# Tuning a minibinder against a Corynebacterium single-stranded DNA-binding protein

The starting design is a 70-residue helical minibinder aimed at single-stranded DNA-binding protein from Corynebacterium. All structures here are computed, and the effect of each mutation is inferred from a prediction, not measured.

Target sequence: MLPKTEINGNAVADWQEGVTNNGTGYINGRVACNKNRRNQSDGSWETVAAFFVNVTWWNPPQGVTLPRKGDRVQTYGELSTQQFEDKTGAHRTSSQLTAAFVRTFPKQDKPKPQGGWEQQGRAAQQSAWNAQPDDDEPPF

Starting binder: SEGELYTKTDLFDFYAEMQKRALEKSPEVQQRINELFLKKLDQLEAQGGKLTYAEFQEAKEEMERIAEEQ

Backbone model:
Amino acid sequence: MLPKTEINGNAVADWQEGVTNNGTGYINGRVACNKNRRNQSDGSWETVAAFFVNVTWWNPPQGVTLPRKGDRVQTYGELSTQQFEDKTGAHRTSSQLTAAFVRTFPKQDKPKPQGGWEQQGRAAQQSAWNAQPDDDEPPF
Amino acid sequence: SEGELYTKTDLFDFYAEMQKRALEKSPEVQQRINELFLKKLDQLEAQGGKLTYAEFQEAKEEMERIAEEQ
């Protein structure tokens, strides 16, 4: 029996939608969950823990909002470990969530990122992601 | 039981079952069930993560009614 869990986090990138060869629709994307703390010496925010999960929602209702990069996401489903081979041929694992639902909270407009996980938290978290091509996106 | 409080997990699991039952229904029916679920989830969260038996039963009955409209 796989564990079930709620995930609250932010979309790492714009989500994708598709249809399998058998005609099953889906949406999927990656969610970052961050735990941040205020650095009491300078008032900045730093990321102290992170969790990443790839989420797939099979047969979503028509017209659901697709998460865009940075959108807050709430989801629930079955958690599993997925194995895959990266572009260099290395075996890697990732957390996979088979979602019962995905709820998106779209950003209202195009302000600078808000909250304590901005550039300072991004730097601490992003050390594992420094090879990412996108250079100005806030971490999640 | 009427004195029992219901959690987010109870609501999530009920919605997952309703989604399965609604797969053969029109896109409009599926969307109405999802919207009702999200509304009830907002209520539950505003109430500290609990629904009463009456509130949960209301959600169940309404989702089941929508699922049978075809």

The binder lays its first two helices across several target strands and a neighboring loop. Its F12, Y15, F37 and L41 gather around the target's F101, with F12 also reaching E6 and Y76. Binder residues K8, D13 and D42 form salt bridges with the target's E6, K4 and R103, respectively. Toward the loop, the binder's Q19, L23, P27 and N34 rest against the target's W57, N59, Q62 and P61, in that order.

Each mutant is built on the running best, initially this design, and compared with it.

## 1. L44A

L44A, in helix 2, is predicted to be strongly advantageous. Neither leucine nor alanine keeps up a contact with the target, although the binder's T9 now settles against the target's Y76. Removing bulk may let the helices seat differently, but the contacts do not really explain so large a gain. A44 is carried forward.

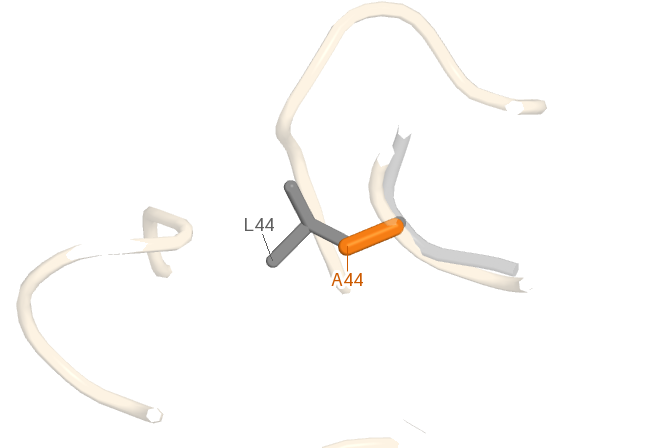
L44A, with the old side chain in gray and the new one in orange; target residues, blue in these close-ups, are too distant to appear here. Dashes in these pictures mark polar contacts in a single prediction; a bond that most other predictions lack is treated as absent in the text.

## 2. N34V

With N34V in helix 2, the binder is predicted to bind more weakly. Both side chains lie against the target's P61, so no lost contact accounts for it. Valine branches close to the backbone and has no polar amide, and either difference could matter here. N34 stays.

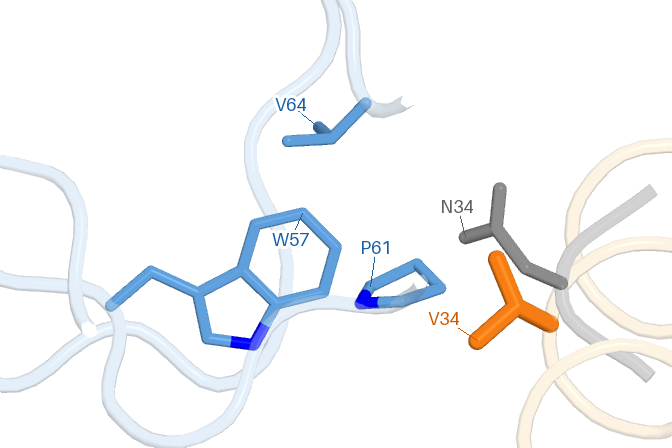
N34V beside the target's W57, P61 and V64.

## 3. L38Y

The prediction for L38Y, also in helix 2, is that it is damaging. Tyrosine leans on the target's R103 just as leucine does. Aromatic rings often pair well with arginine, but this one may be too bulky or rigid for the space. Leucine is retained.

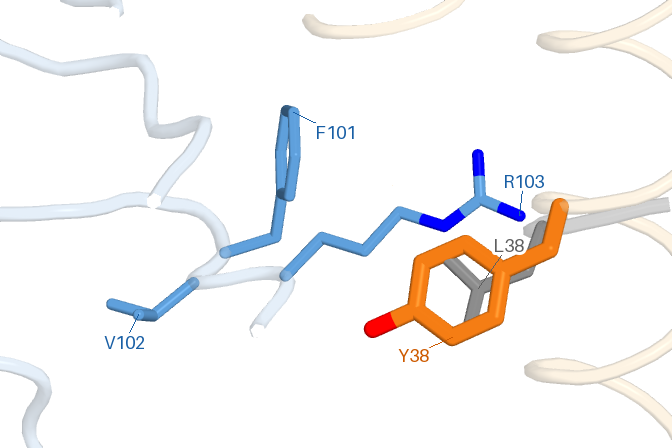
L38Y with the target's F101, V102 and R103.

## 4. Q31V

Q31V is predicted to tighten binding. This helix 2 glutamine only grazes the target's P61 and Q62, whereas valine sits firmly against Q62. A short nonpolar side chain plausibly meets the loop with less flexibility to give up. The binder's Q19 loses its contact with the target's W57, but V31 still joins A44 in the running best.

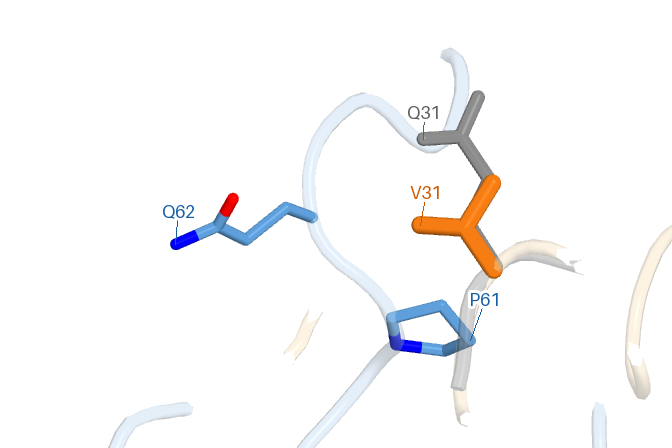
Q31V next to the target's P61 and Q62.

## 5. F37M

F37M, in helix 2, is predicted to be severely damaging. Methionine still reaches the target's F101, while the binder's D13 stops nestling against the target's Y76. A flexible chain is probably a poor replacement for a broad, flat ring next to another aromatic residue. F37 is kept.

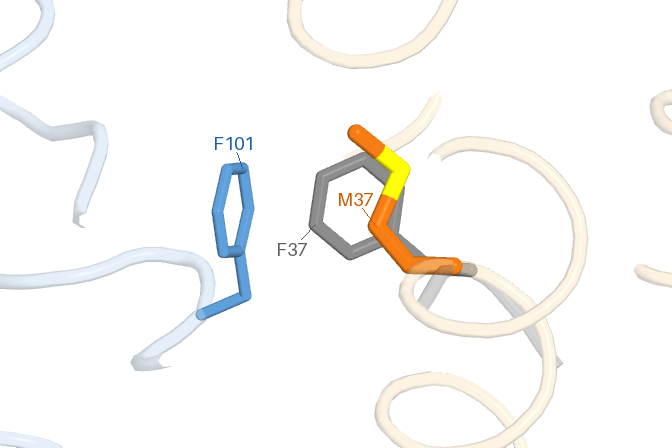
F37M by the target's F101, with the old binder overlaid on the new pose.

## 6. D13P

Much weaker binding is predicted for D13P in helix 1. Aspartate forms a salt bridge with the target's K4 and a hydrogen bond with Y76, while proline keeps only a nonpolar contact with Y76. The binder's K8, T9 and P27 also lose their respective target partners, E6, Y76 and Q62.

Proline both removes the charge and tends to distort helices, so this mutant cannot tell us which matters more. Aspartate stays.

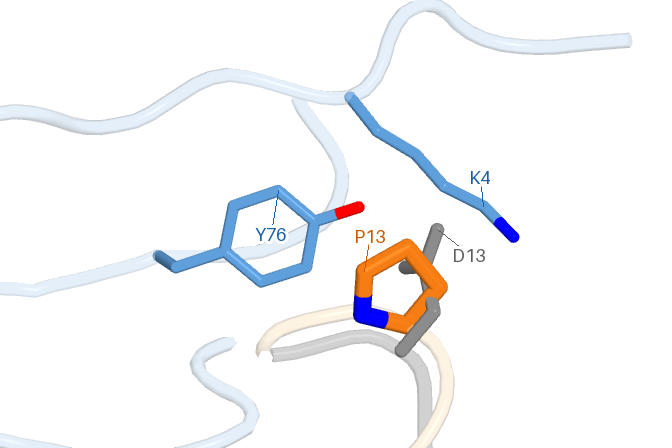
D13P facing the target's K4 and Y76.

## 7. F12Y

F12Y is predicted to be tolerated, with no clear change. The helix 1 ring keeps its contacts with the target's E6, Y76 and F101, and the new hydroxyl hydrogen-bonds to E6 and Q74. Those bonds may only repay the cost of stripping water from the polar groups. The running best keeps phenylalanine.

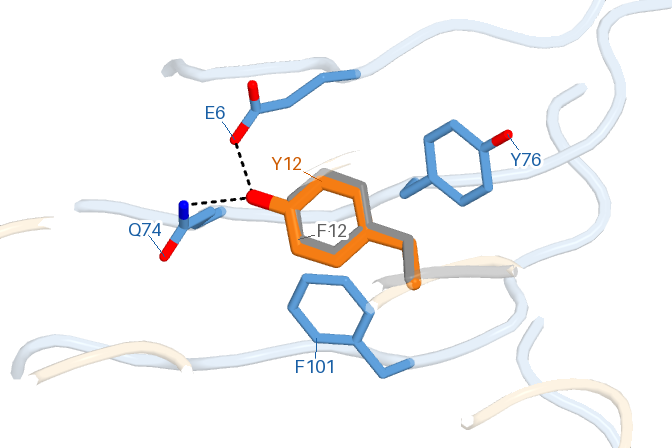
F12Y among the target's E6, Q74, Y76 and F101.

## 8. L41S

L41S, in helix 2, is predicted to weaken binding sharply. Leucine touches both F101 and R103 on the target. Serine makes no lasting contact, and the binder adopts a different pose, which suggests that leucine's nonpolar bulk helps fix the docking arrangement. The mutation is dropped.

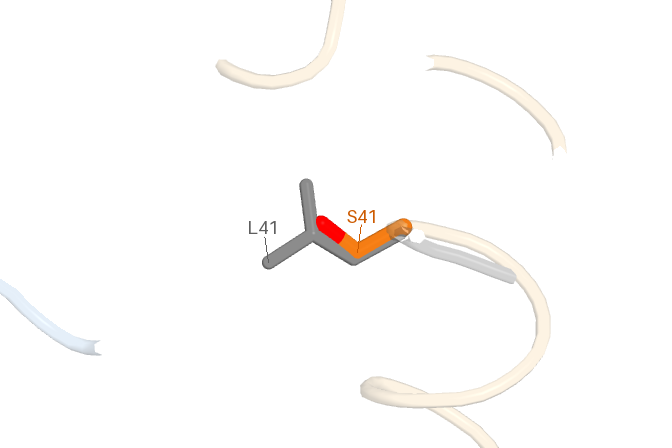
L41S with the old binder overlaid on the new pose, and no target residue near enough to show.

## 9. V31L

V31L is predicted to be damaging. Valine's firm contact with the target's Q62 gives way to glancing ones with P61, Q62 and V64, although the binder's Q19 regains the target's W57. Since leucine is also nonpolar, valine's advantage seems to involve its compact shape. V31 remains.

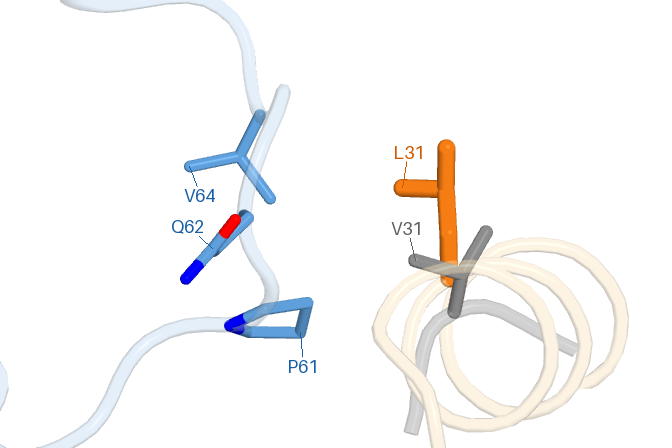
V31L near the target's P61, Q62 and V64.

## 10. Q30N

For Q30N in helix 2, the predicted effect is neutral. Both amides hydrogen-bond to the backbone of the target's N59 and lie against P61, so the shorter side chain apparently does the same job. The binder's V31 picks up a contact with P61 as well, without evident benefit. Q30 is kept.

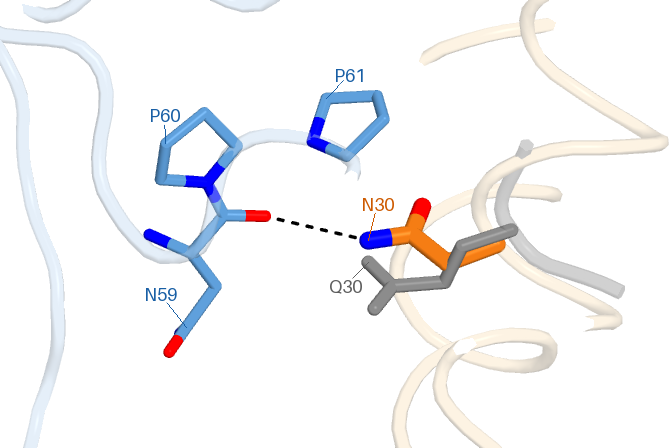
Q30N alongside the target's N59, P60 and P61.

## 11. V31Y

The V31Y mutant is predicted to bind far more weakly. Tyrosine loses valine's contact with the target's Q62 and finds no stable replacement. Taken with glutamine and leucine, this suggests that longer side chains struggle to settle against the loop from here. Valine stays.

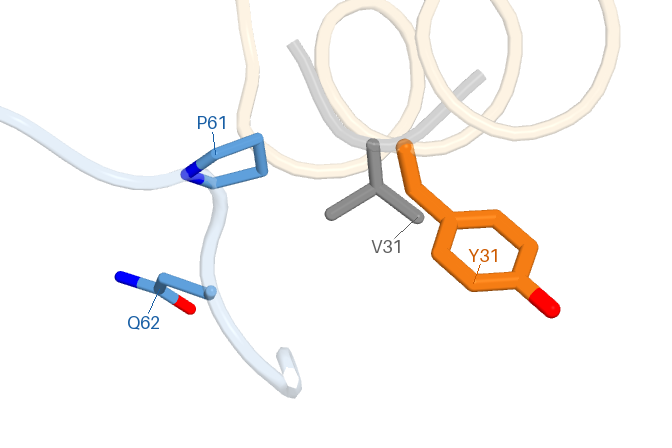
V31Y with the target's P61 and Q62.

## 12. P27R

P27R, at the start of helix 2, is predicted to make little difference. Proline rests on the target's Q62, while arginine merely brushes it. That contact appears to contribute little, though arginine could be compensating in some way the contacts do not show. The running best is unchanged.

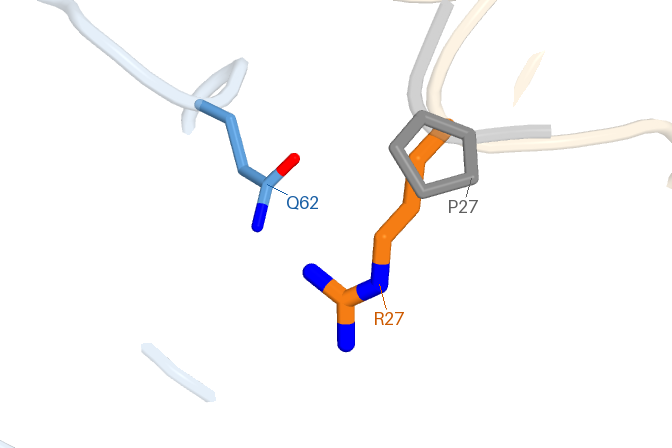
P27R beside the target's Q62.

## 13. F12L

Predicted binding weakens with F12L. Leucine still meets the target's Y76 and F101 but no longer reaches E6. The binder's T9 and D13 also stop pressing against Y76, and its Y15 comes away from F101. As tyrosine is tolerated here, a full aromatic ring seems to fill the site and support neighboring contacts. F12 is retained.

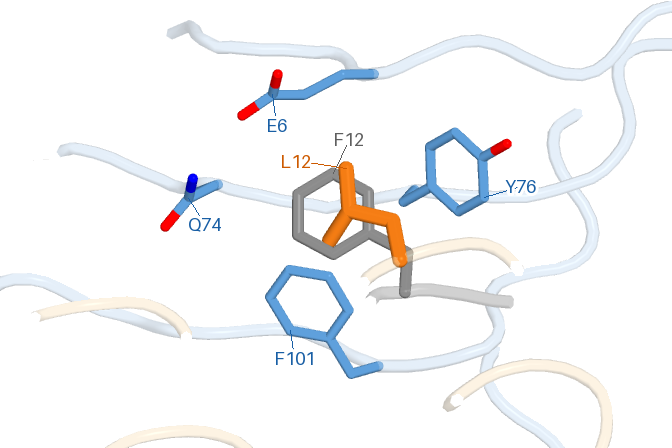
F12L amid the target's E6, Q74, Y76 and F101.

## 14. Q19H

Q19H, in helix 1, is predicted to be advantageous. In the running best, glutamine only skims the target's P61. Histidine lies against that proline and hydrogen-bonds to the backbone of N59. Its ring offers a flat face and a polar nitrogen together, which likely suits a loop presenting both proline and exposed backbone. H19 is carried forward with V31 and A44.

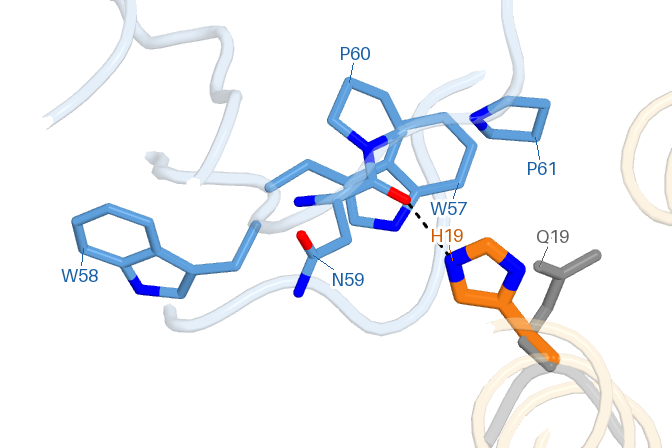
Q19H with the target's W57, W58, N59, P60 and P61.

## 15. F37H

F37H is predicted to bind much more weakly. Histidine maintains contact with the target's F101, while the binder's V31 loses the target's Q62. Methionine offers nonpolar character and histidine a ring, yet both fare badly, so this position probably needs phenylalanine's combination of the two. F37 stays.

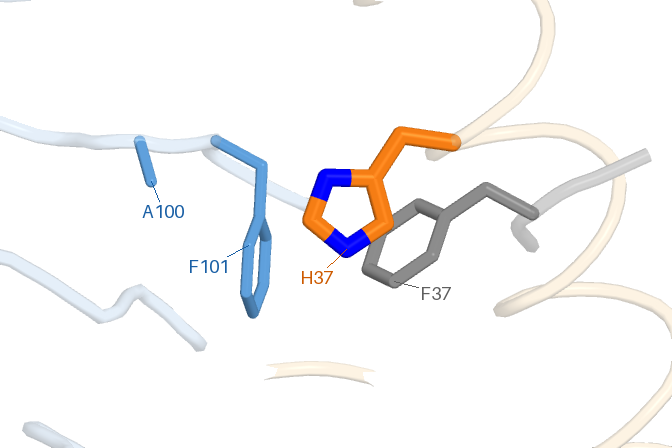
F37H near the target's A100 and F101.

## 16. L41Y

L41Y is predicted to be highly damaging. Leucine fits against the target's F101 and R103, but the tyrosine mutant cannot be placed reliably, so its contacts cannot be interpreted. Given the serine result, a reasonable inference is that the site wants a medium-sized nonpolar residue. Leucine is kept.

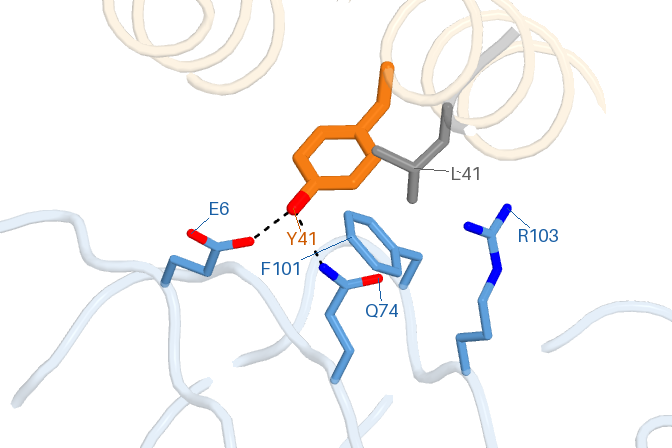
L41Y in an uncertain pose, with the target's E6, Q74, F101 and R103.

## 17. F12Y

Tried now with H19 present, F12Y is again predicted to be tolerated. Tyrosine preserves the ring contacts and adds the same hydrogen bonds to the target's E6 and Q74, while the binder's L41 slips off the target's R103. The extra bonds bring no net gain on either background, and F12 remains.

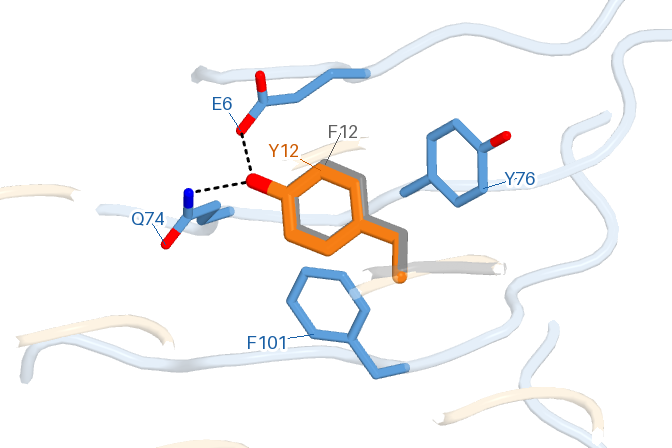
F12Y on the H19 background, with the target's E6, Q74, Y76 and F101.

## 18. L38M

L38M leaves predicted binding about the same. Methionine keeps the contact with the target's R103 and extends to F101, but the binder's V31 and L41 lose the target's Q62 and R103, respectively. These changes may cancel out. Unlike tyrosine, a flexible nonpolar chain seems to be accommodated, though it does not replace L38.

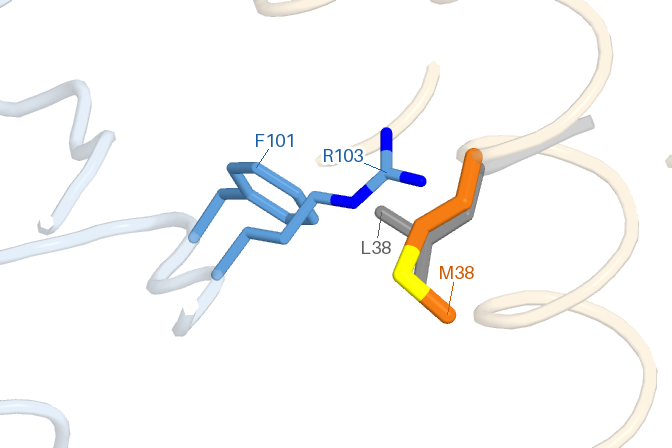
L38M against the target's F101 and R103.

## What this target wants

The best design overall carries L44A, Q31V and Q19H. Its interface is modelled with confidence, and it is predicted to bind far more tightly than the starting design.

Final binder: SEGELYTKTDLFDFYAEMHKRALEKSPEVQVRINELFLKKLDQAEAQGGKLTYAEFQEAKEEMERIAEEQ

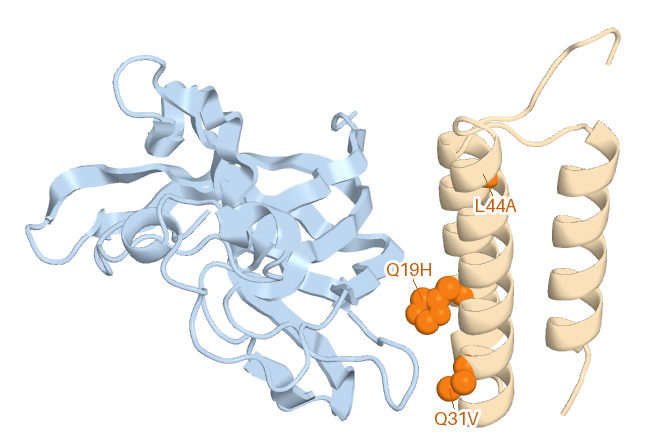
The final complex, with the target in pale blue, the binder in pale orange and the side chains that differ from the start as orange spheres.

The predictions favor a closely fitted nonpolar cluster around the target's F101. On the binder, that means phenylalanine at 37, leucine at 41, and phenylalanine or tyrosine at 12, with leucine or methionine at 38 against the target's R103. Around this cluster, the model retains salt bridges from the binder's K8, D13 and D42 to the target's E6, K4 and R103, although none is tested cleanly.

Along the target's N59 to Q62 loop, the predictions favor binder residues that match its shape and exposed backbone: histidine at 19, compact valine at 31, asparagine over valine at 34, and either amide at 30. Position 27 accepts proline or arginine. Away from direct contact, alanine is much preferred to leucine at 44.

They argue against proline at binder position 13, leucine at 12, larger side chains at 31, methionine or histidine at 37, tyrosine at 38, and serine or tyrosine at 41.